# Reading a nanobody interface with ribonuclease VapC

The target, ribonuclease VapC from Gammaproteobacteria: MLDTNIVSYFFRKNETVLAKLNAISLENLCISSITAAELIYGAEKRKNAKLSEMVALFLASMEIYDWNYVVAQRYGKLRAELEKSGNVMGNLDLMIAAHALSQNCILVTNDNAFQMIQNLNIENWTLMK

The starting binder, a nanobody: EVQLQESGGGLVQAGGSLRLSCAASGSISDALLVGWYRQAPGKQREVVAVIFDSGSIDYVDSVKGRFTISRDNAKNTVYLQMNSLKPEDTAVYYCNVYLSESLFRGEWGKGTLVTVSS

Backbone model:
């Protein structure tokens, strides 16, 4: 499951993200509908025809999982547990983390904050290893 | 569209060397990325070595110092020199060329098997 920052790195042709994403078959890639929403917002905000076309082509090629009630149940428990331990994470990031856990997906991100989440498998494609 | 054919794979003892070659049917001089990837049994395909259009070269940590990627644009050929081979290097090795017109995937070769015995 790709986060929004990784997709943005790919659109800018970041060398390492390009090499890593290139290795994976499209049927093994997915995004949350939350990431889809962020990409669409970014394209609408910039009003750039080339970016809008790239986002549309990317979203058409991707498996997009809906952020649903099952994910909301996991999110609520996860947020309460993190707040009890004094840990703070952005709401959209935590929604994506809960979604990756619910789907048993590897979360692809360059944000080390996700390491605080137990049982979340993380890969950082901005690093060669 | 470019077609790729790998060669140079085979069986080698640990500590040995192999040189892989990838012949392209067309120009690779303007590719955004040329590289070698590998897939071990039961594992995902992983990057081994890449040359970017910037001239930068990068290797996965497990092969750094042992493998060398190079290319000859006049021959439209990419090479992988593999030295000090280990049993964990056993995989099918794939050549890849990512052209500027590519969307999400580059062009792939058919692969060449490398087996490293202990």
């Amino acid at each position: 499951m790709l986060d929004t920052n990784i997709v943005s790195y790919f659109f800018r042709k970041n060398e390492t993200v390009l090499a890593k994403l290139n290795a994976i078959s499209l049927e093994n890639l997915c995004i949350s509908s939350i990431t889809a929403a962020e990409l669409i917002y970014g394209a609408e905000k910039r009003k750039n025809a080339k970016l809008s076309e790239m986002v549309a082509l990317f979203l058409a090629s991707m498996e997009i999982y809906d952020w649903n009630y099952v994910v909301a149940q996991r999110y609520g428990k996860l947020r309460a547990e993190l707040e009890k331990s004094g840990n703070v994470m952005g709401n959209l990031d935590l929604m994506i983390a809960a979604h990756a856990l619910s789907q048993n997906c590897i979360l692809v991100t360059n944000d080390n904050a996700f390491q605080m989440i137990q049982n979340l498998n993380i890969e950082n494609w901005t690093l060669m290893k | 569209e470019v077609q790729l054919q790998e060669s140079g794979g085979g069986l080698v003892q640990a500590g040995g060397s192999l040189r892989l070659s990838c012949a392209a049917s067309g120009s690779i001089s303007d590719a955004l990325l040329v590289g070698w990837y590998r897939q071990a049994p039961g594992k995902q395909r992983e990057v081994v070595a890449v040359i970017f259009d910037s001239g930068s070269i990068d290797y996965v940590d497990s092969v750094k110092g042992r493998f060398t990627i190079s290319r000859d644009n006049a021959k439209n050929t990419v090479y992988l020199q593999m030295n000090s081979l280990k049993p964990e290097d056993t995989a099918v090795y794939y050549c890849n060329v990512y052209l500027s017109e590519s969307l999400f995937r580059g062009e792939w070769g058919k692969g060449t098997l490398v087996t490293v015995s202990s």

The site centres on a helical stretch of the target carrying E15, L18, A19 and N22, with F10 and F58 on one flank and M128 on the other. The nanobody meets it with framework residues and its three binding loops, CDR1 to CDR3.

All structures and outcomes here are computed, not measured. Numbering is sequential along each chain. Each candidate carries replacements in the parent sequence, the best binder so far, and is compared with it.

## CDR2 and CDR3 across the site

What does F52Y/Y98R/E101D/R105Q do to the starting binder?

Prediction: It stabilizes the complex and becomes the parent sequence. Y52 still rests on target E15 and A19, R98 adds a hydrogen bond to target N22, and D101 forms a new salt bridge with target K13. Binder L103 takes over from F104 against target F10. The new polar pairings plausibly help, though none is tested alone.

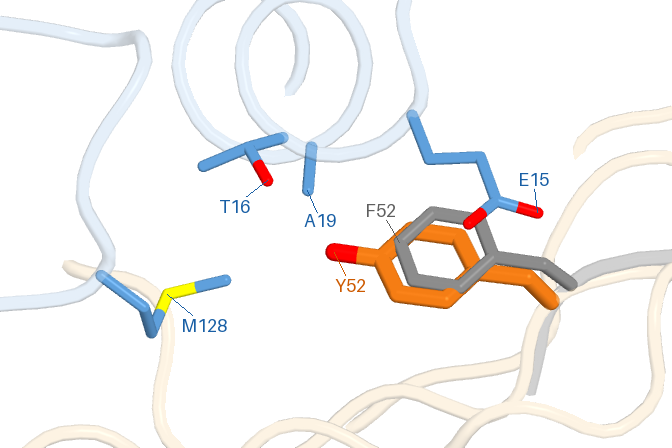
F52Y near target E15, T16 and A19, with the old side chain gray, the new one orange and target residues blue. The close-ups each come from a single predicted structure, whose polar contacts are dashed; the text goes by what most predictions agree on, which may be fewer bonds.

How does V50I/Y52R/D58E/N96M compare?

Prediction: The complex is strongly destabilized, and no reliable binding arrangement emerges. In the parent sequence, V50 and Y52 cover target A19 while N96 hydrogen-bonds to target N22. Losing the ring or the polar amide could each matter.

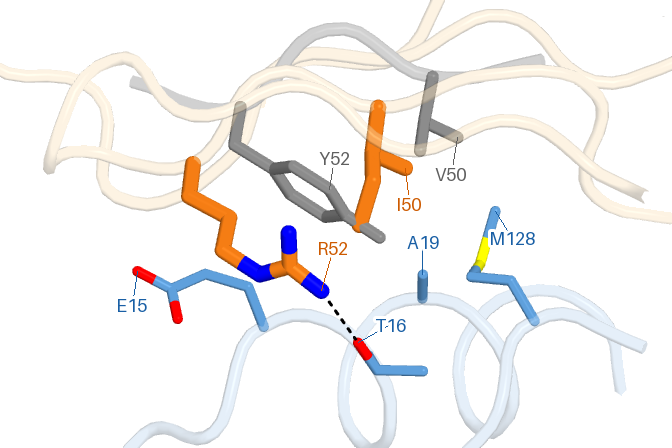
Y52R and V50I near target E15 and A19.

What about V50N/S56N/N96S/D101Q?

Prediction: Stability falls sharply, leaving the binder's placement uncertain. Neutral Q101 cannot keep the salt bridge to target K13, and N50 puts a polar group where valine met target A19. Both are possible costs.

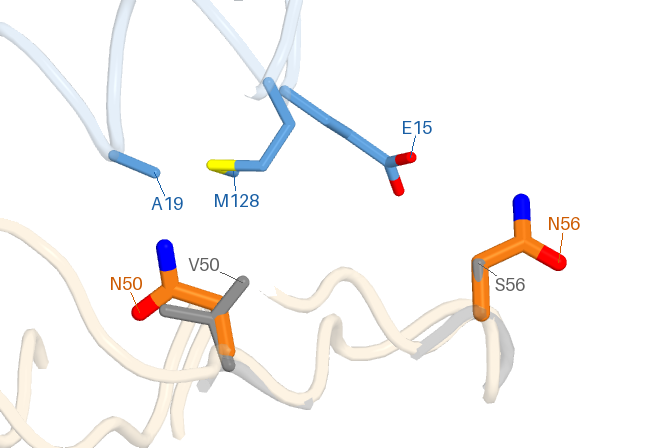
V50N and S56N near target E15 and A19, overlaid on the earlier design's pose.

## Around the target's L18 and N22

How does the interface respond to S54V/R98G?

Prediction: The pair greatly destabilizes the complex, and the model cannot settle on a pose. Valine lacks the hydroxyl that bonded to target E15, and glycine has no side chain to reach target L18 or N22.

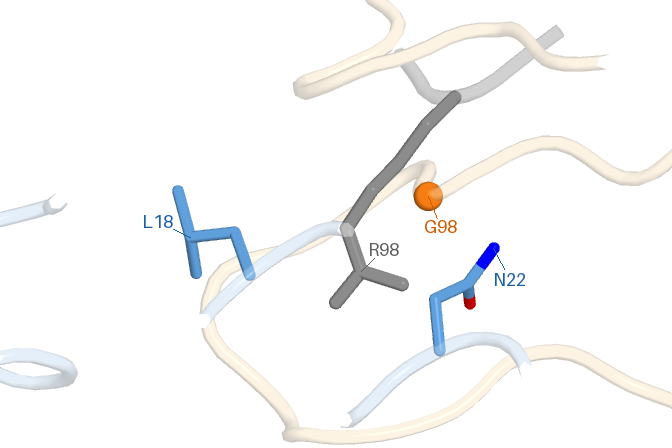
R98G beside target L18 and N22.

What follows from L33W/R98Q?

Prediction: A large destabilization, again without a dependable structure. Tryptophan may crowd the spot where L33 met target A19. Glutamine can hydrogen-bond but lacks the reach of R98.

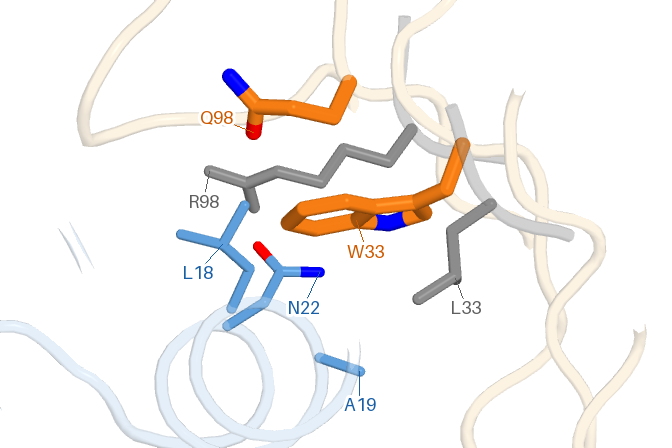
L33W and R98Q near target L18, A19 and N22.

And if the replacements are N96R/R98L?

Prediction: The complex is much less stable. Both former hydrogen bonds to target N22 disappear: R96 only grazes it, and L98 makes little contact with it or target L18. New packing elsewhere apparently cannot make up for these polar partners.

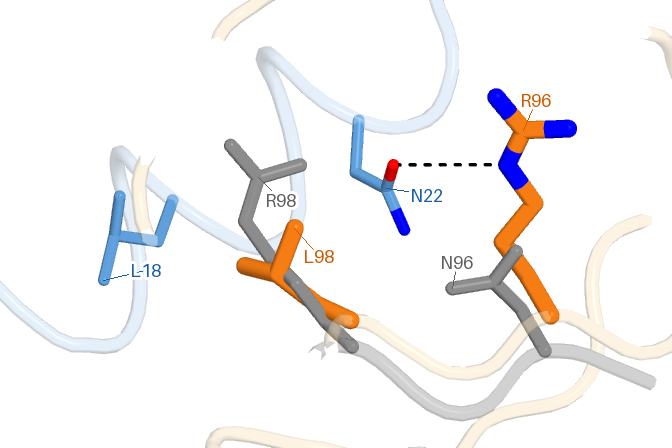
R98L and N96R beside target L18 and N22.

What does L33F/Y52F/Y59E/L103E change?

Prediction: It destabilizes the complex, though less severely. F33 spreads onto target L18 and N22, but F52 loses target A19, and S54 loses its bond to target E15. E103 leaves the patch of target F10, L26 and F58 where leucine lay, as might be expected of a charge facing a nonpolar surface.

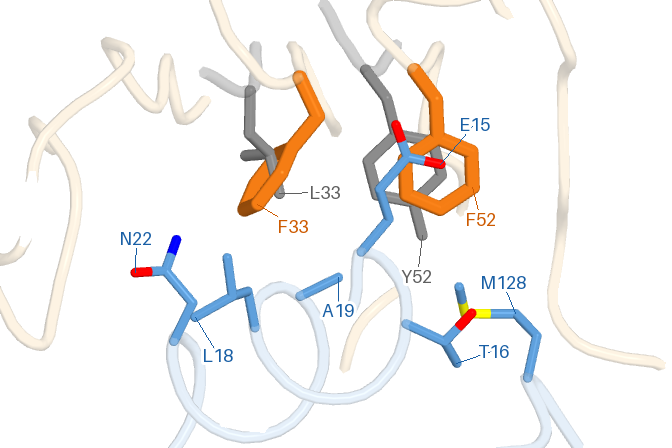
Y52F and L33F near target E15, L18, A19 and N22.

Where does Y52R/S56R/R98Q/L103W lead?

Prediction: To a far less stable complex with no trustworthy pose. The former contacts of Y52 with target A19, R98 with target N22 and L103 with target F10 are all disturbed at once, so the cause is unclear.

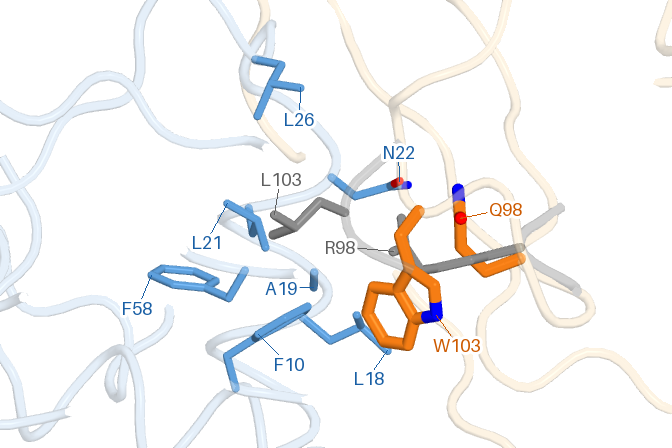
L103W and R98Q near target F10, L18 and N22, superimposed on the earlier design's pose.

## The target's E15, T16 and their surroundings

What is the effect of D58E/N96S?

Prediction: The complex is stabilized, and this candidate becomes the parent sequence. Longer by one carbon, E58 gains a hydrogen bond to target T16 while staying against target M128. S96 preserves the bond to target N22, and binder L33 and W108 gain packing on target L18 and A23. Each replacement appeared earlier in a much poorer candidate, so a group's result need not describe its members.

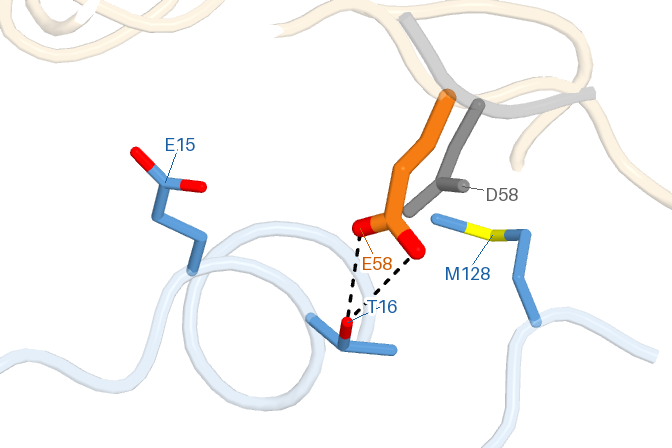
D58E near target E15, T16 and M128.

How does L32V/D53S/L99F/S102T fare?

Prediction: It stabilizes the complex, and all four replacements pass into the parent sequence. S53 removes a negative charge that sat close to target E15, probably easing repulsion. V32 and T102 only brush the target and F99 makes no lasting contact, but binder L103 now also meets target L21.

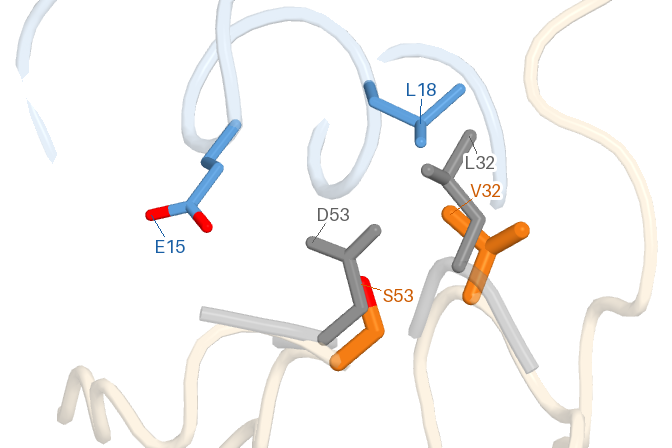
L32V and D53S near target E15 and L18.

What happens with V50L/E58L/S100V/G106L?

Prediction: Destabilization is severe, and the docking is unresolved. L58 cannot hydrogen-bond to target T16 as E58 did. The other positions made only light contact, and larger side chains may not fit there.

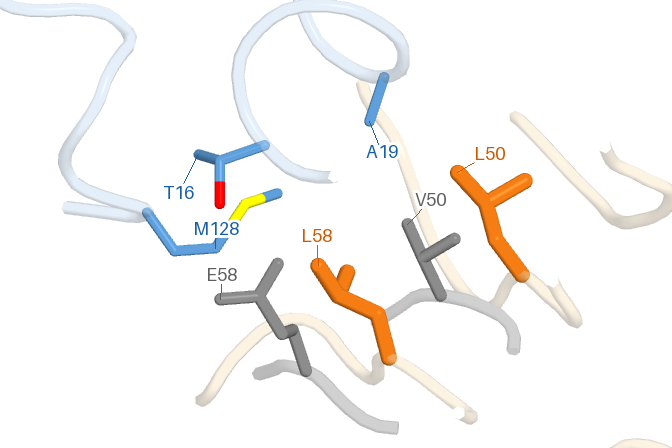
E58L and V50L near target T16, A19 and M128.

What should we expect of Y52R/S56V/S96R/L103E?

Prediction: A heavily destabilized complex of uncertain geometry. Charges replace Y52, which lay on target A19 and bonded to the backbone of target E15, and L103, which met nonpolar residues. R96 may also be too long to take serine's place at target N22.

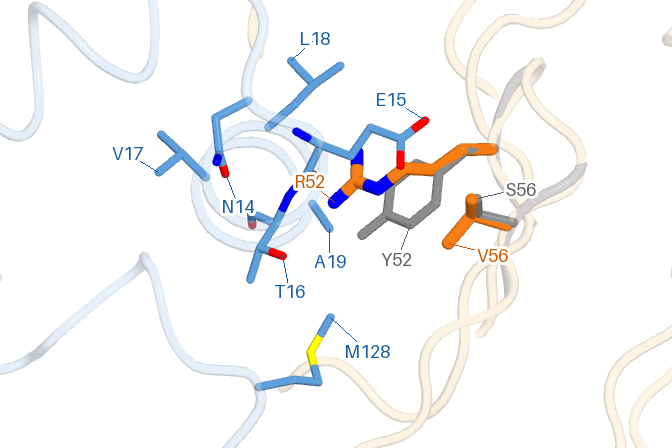
Y52R and S56V near target E15 and A19, laid over the earlier design's pose.

And V32M/L33Y/Y52R/E58H?

Prediction: The complex loses much of its stability, with no convincing pose. The fit of L33 on target L18 and A19 and the bond from E58 to target T16 are both at risk. Arginine at 52 might seem to suit target E15, yet every candidate carrying it does badly, always alongside other replacements.

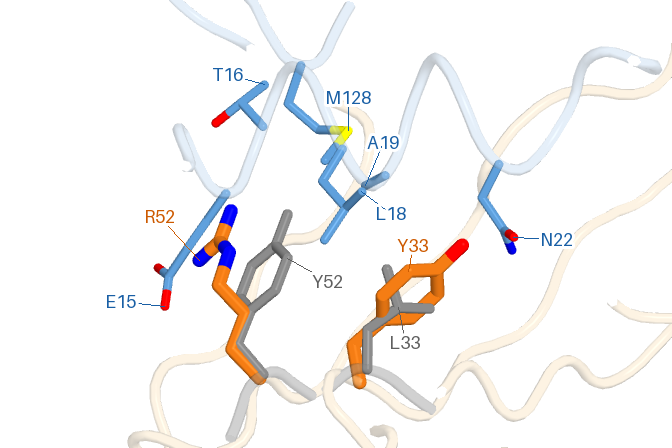
Y52R and L33Y near target E15, L18 and A19, placed on the earlier design's pose.

## CDR3 near the target's F10, and the neighbouring loops

How does Y52N/T102I/L103F/Q105S behave?

Prediction: It strongly destabilizes the complex. F103 keeps leucine's partners and adds target M62, but N52 gives up target A19 and the backbone bond to target E15. Binder E58 also comes close to that like-charged glutamate. These costs may outweigh the extra packing.

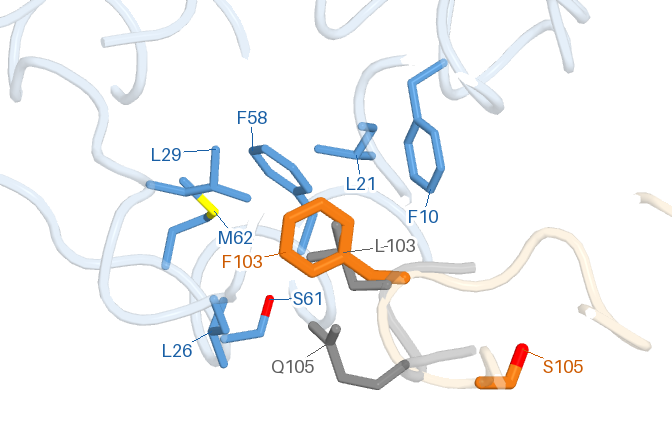
L103F and Q105S near target F10, L21, F58 and M62.

What comes of Y52W/S54T/E58D/G106N?

Prediction: A steep loss of stability, and the binder cannot be placed with confidence. Even related side chains differ: tryptophan lacks tyrosine's hydroxyl, and aspartate at 58 previously made no bond to target T16. N106 also stiffens a flexible glycine position.

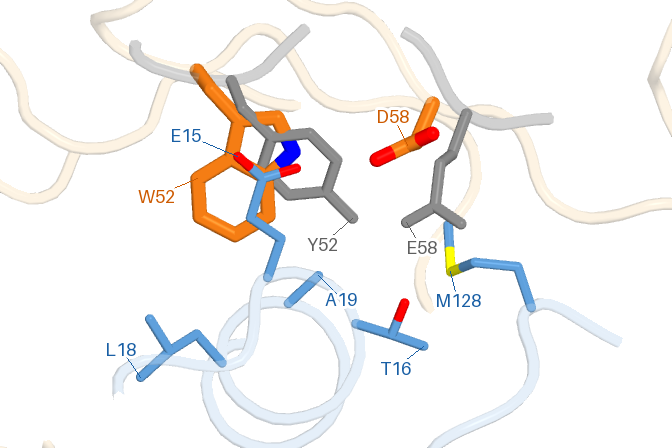
Y52W and E58D near target E15, T16 and A19.

What does L33G/Y59W/L103M/G106I do?

Prediction: The complex is greatly destabilized and its structure left in doubt. G33 removes the side chain that covered target L18 and A19, while I106 adds bulk close to target N22. The effect of M103 cannot be separated from these.

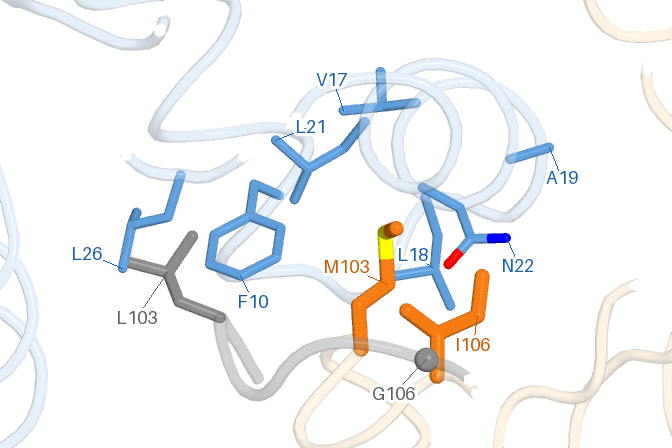
L103M and G106I near target F10, L21 and N22, overlaid on the earlier design's pose.

How about S54N/L103P?

Prediction: Stability drops a long way. N54 still hydrogen-bonds to target E15, whereas P103 loses target L21 and F58 and only skims target F10. This points to the proline, which may also distort the loop.

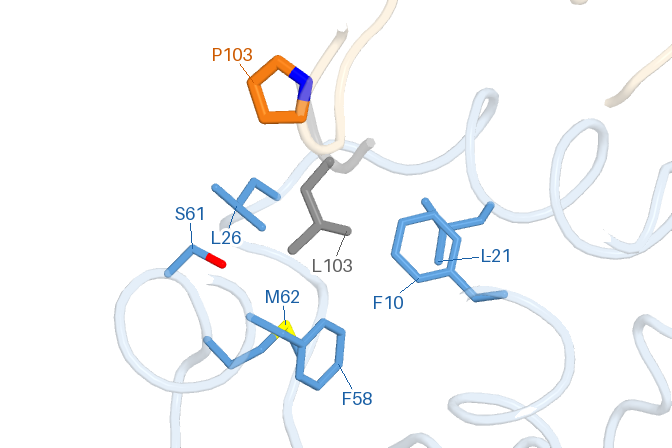
L103P facing target F10, L21 and F58.

What is the result of Y59R/R98Y/L103P/Q105Y?

Prediction: The complex is markedly destabilized. Y105 gains a backbone hydrogen bond to target L26, and binder F104 covers the nonpolar patch that P103 vacates. But Y98 loses the bond to target N22, and D101 loses its salt bridge with target K13, so the new contacts seem insufficient.

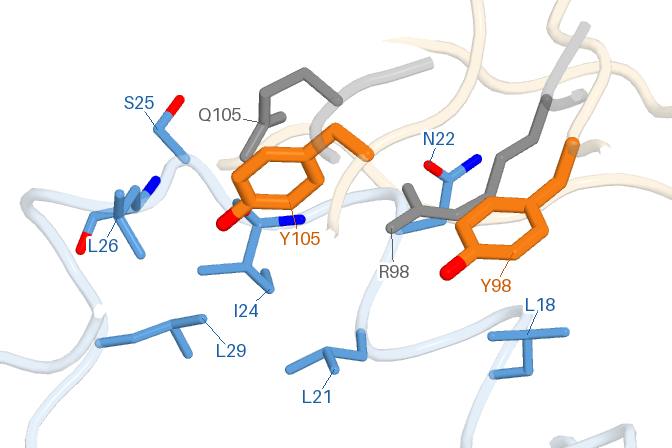
R98Y and Q105Y near target L18, N22 and L26.

## What this target asks of a binder

The best design carries L32V/F52Y/D53S/D58E/N96S/Y98R/L99F/E101D/S102T/R105Q. It is predicted to form a far more stable complex than the starting binder, with a confidently modelled interface.

Its sequence: EVQLQESGGGLVQAGGSLRLSCAASGSISDAVLVGWYRQAPGKQREVVAVIYSSGSIEYVDSVKGRFTISRDNAKNTVYLQMNSLKPEDTAVYYCSVRFSDTLFQGEWGKGTLVTVSS

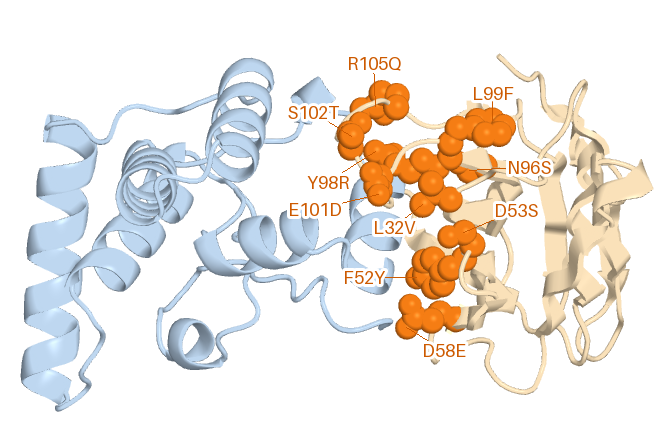
The final complex, with the target pale blue, the binder pale orange and side chains that differ from the start shown as orange spheres.

The predictions favor polar partners around target N22: framework Y37, a small S96 and a long R98 that also lies against target L18. Nonpolar surfaces are best served by binder L33 over target L18 and A19, and L103 against target F10, L21 and F58. Framework V47 and W108 add packing on target K20 and A23.

Near target E15, they favor tyrosine at binder position 52, a neutral residue at 53 and a hydrogen-bond donor at 54. Acidic side chains suit binder position 58, reaching target T16, and position 101, pairing with target K13.

The modelled results argue against proline or charge at 103, arginine at 52 or 96, giving up R98, and enlarging G106. Because every candidate combines replacements, these are inferred preferences rather than isolated effects.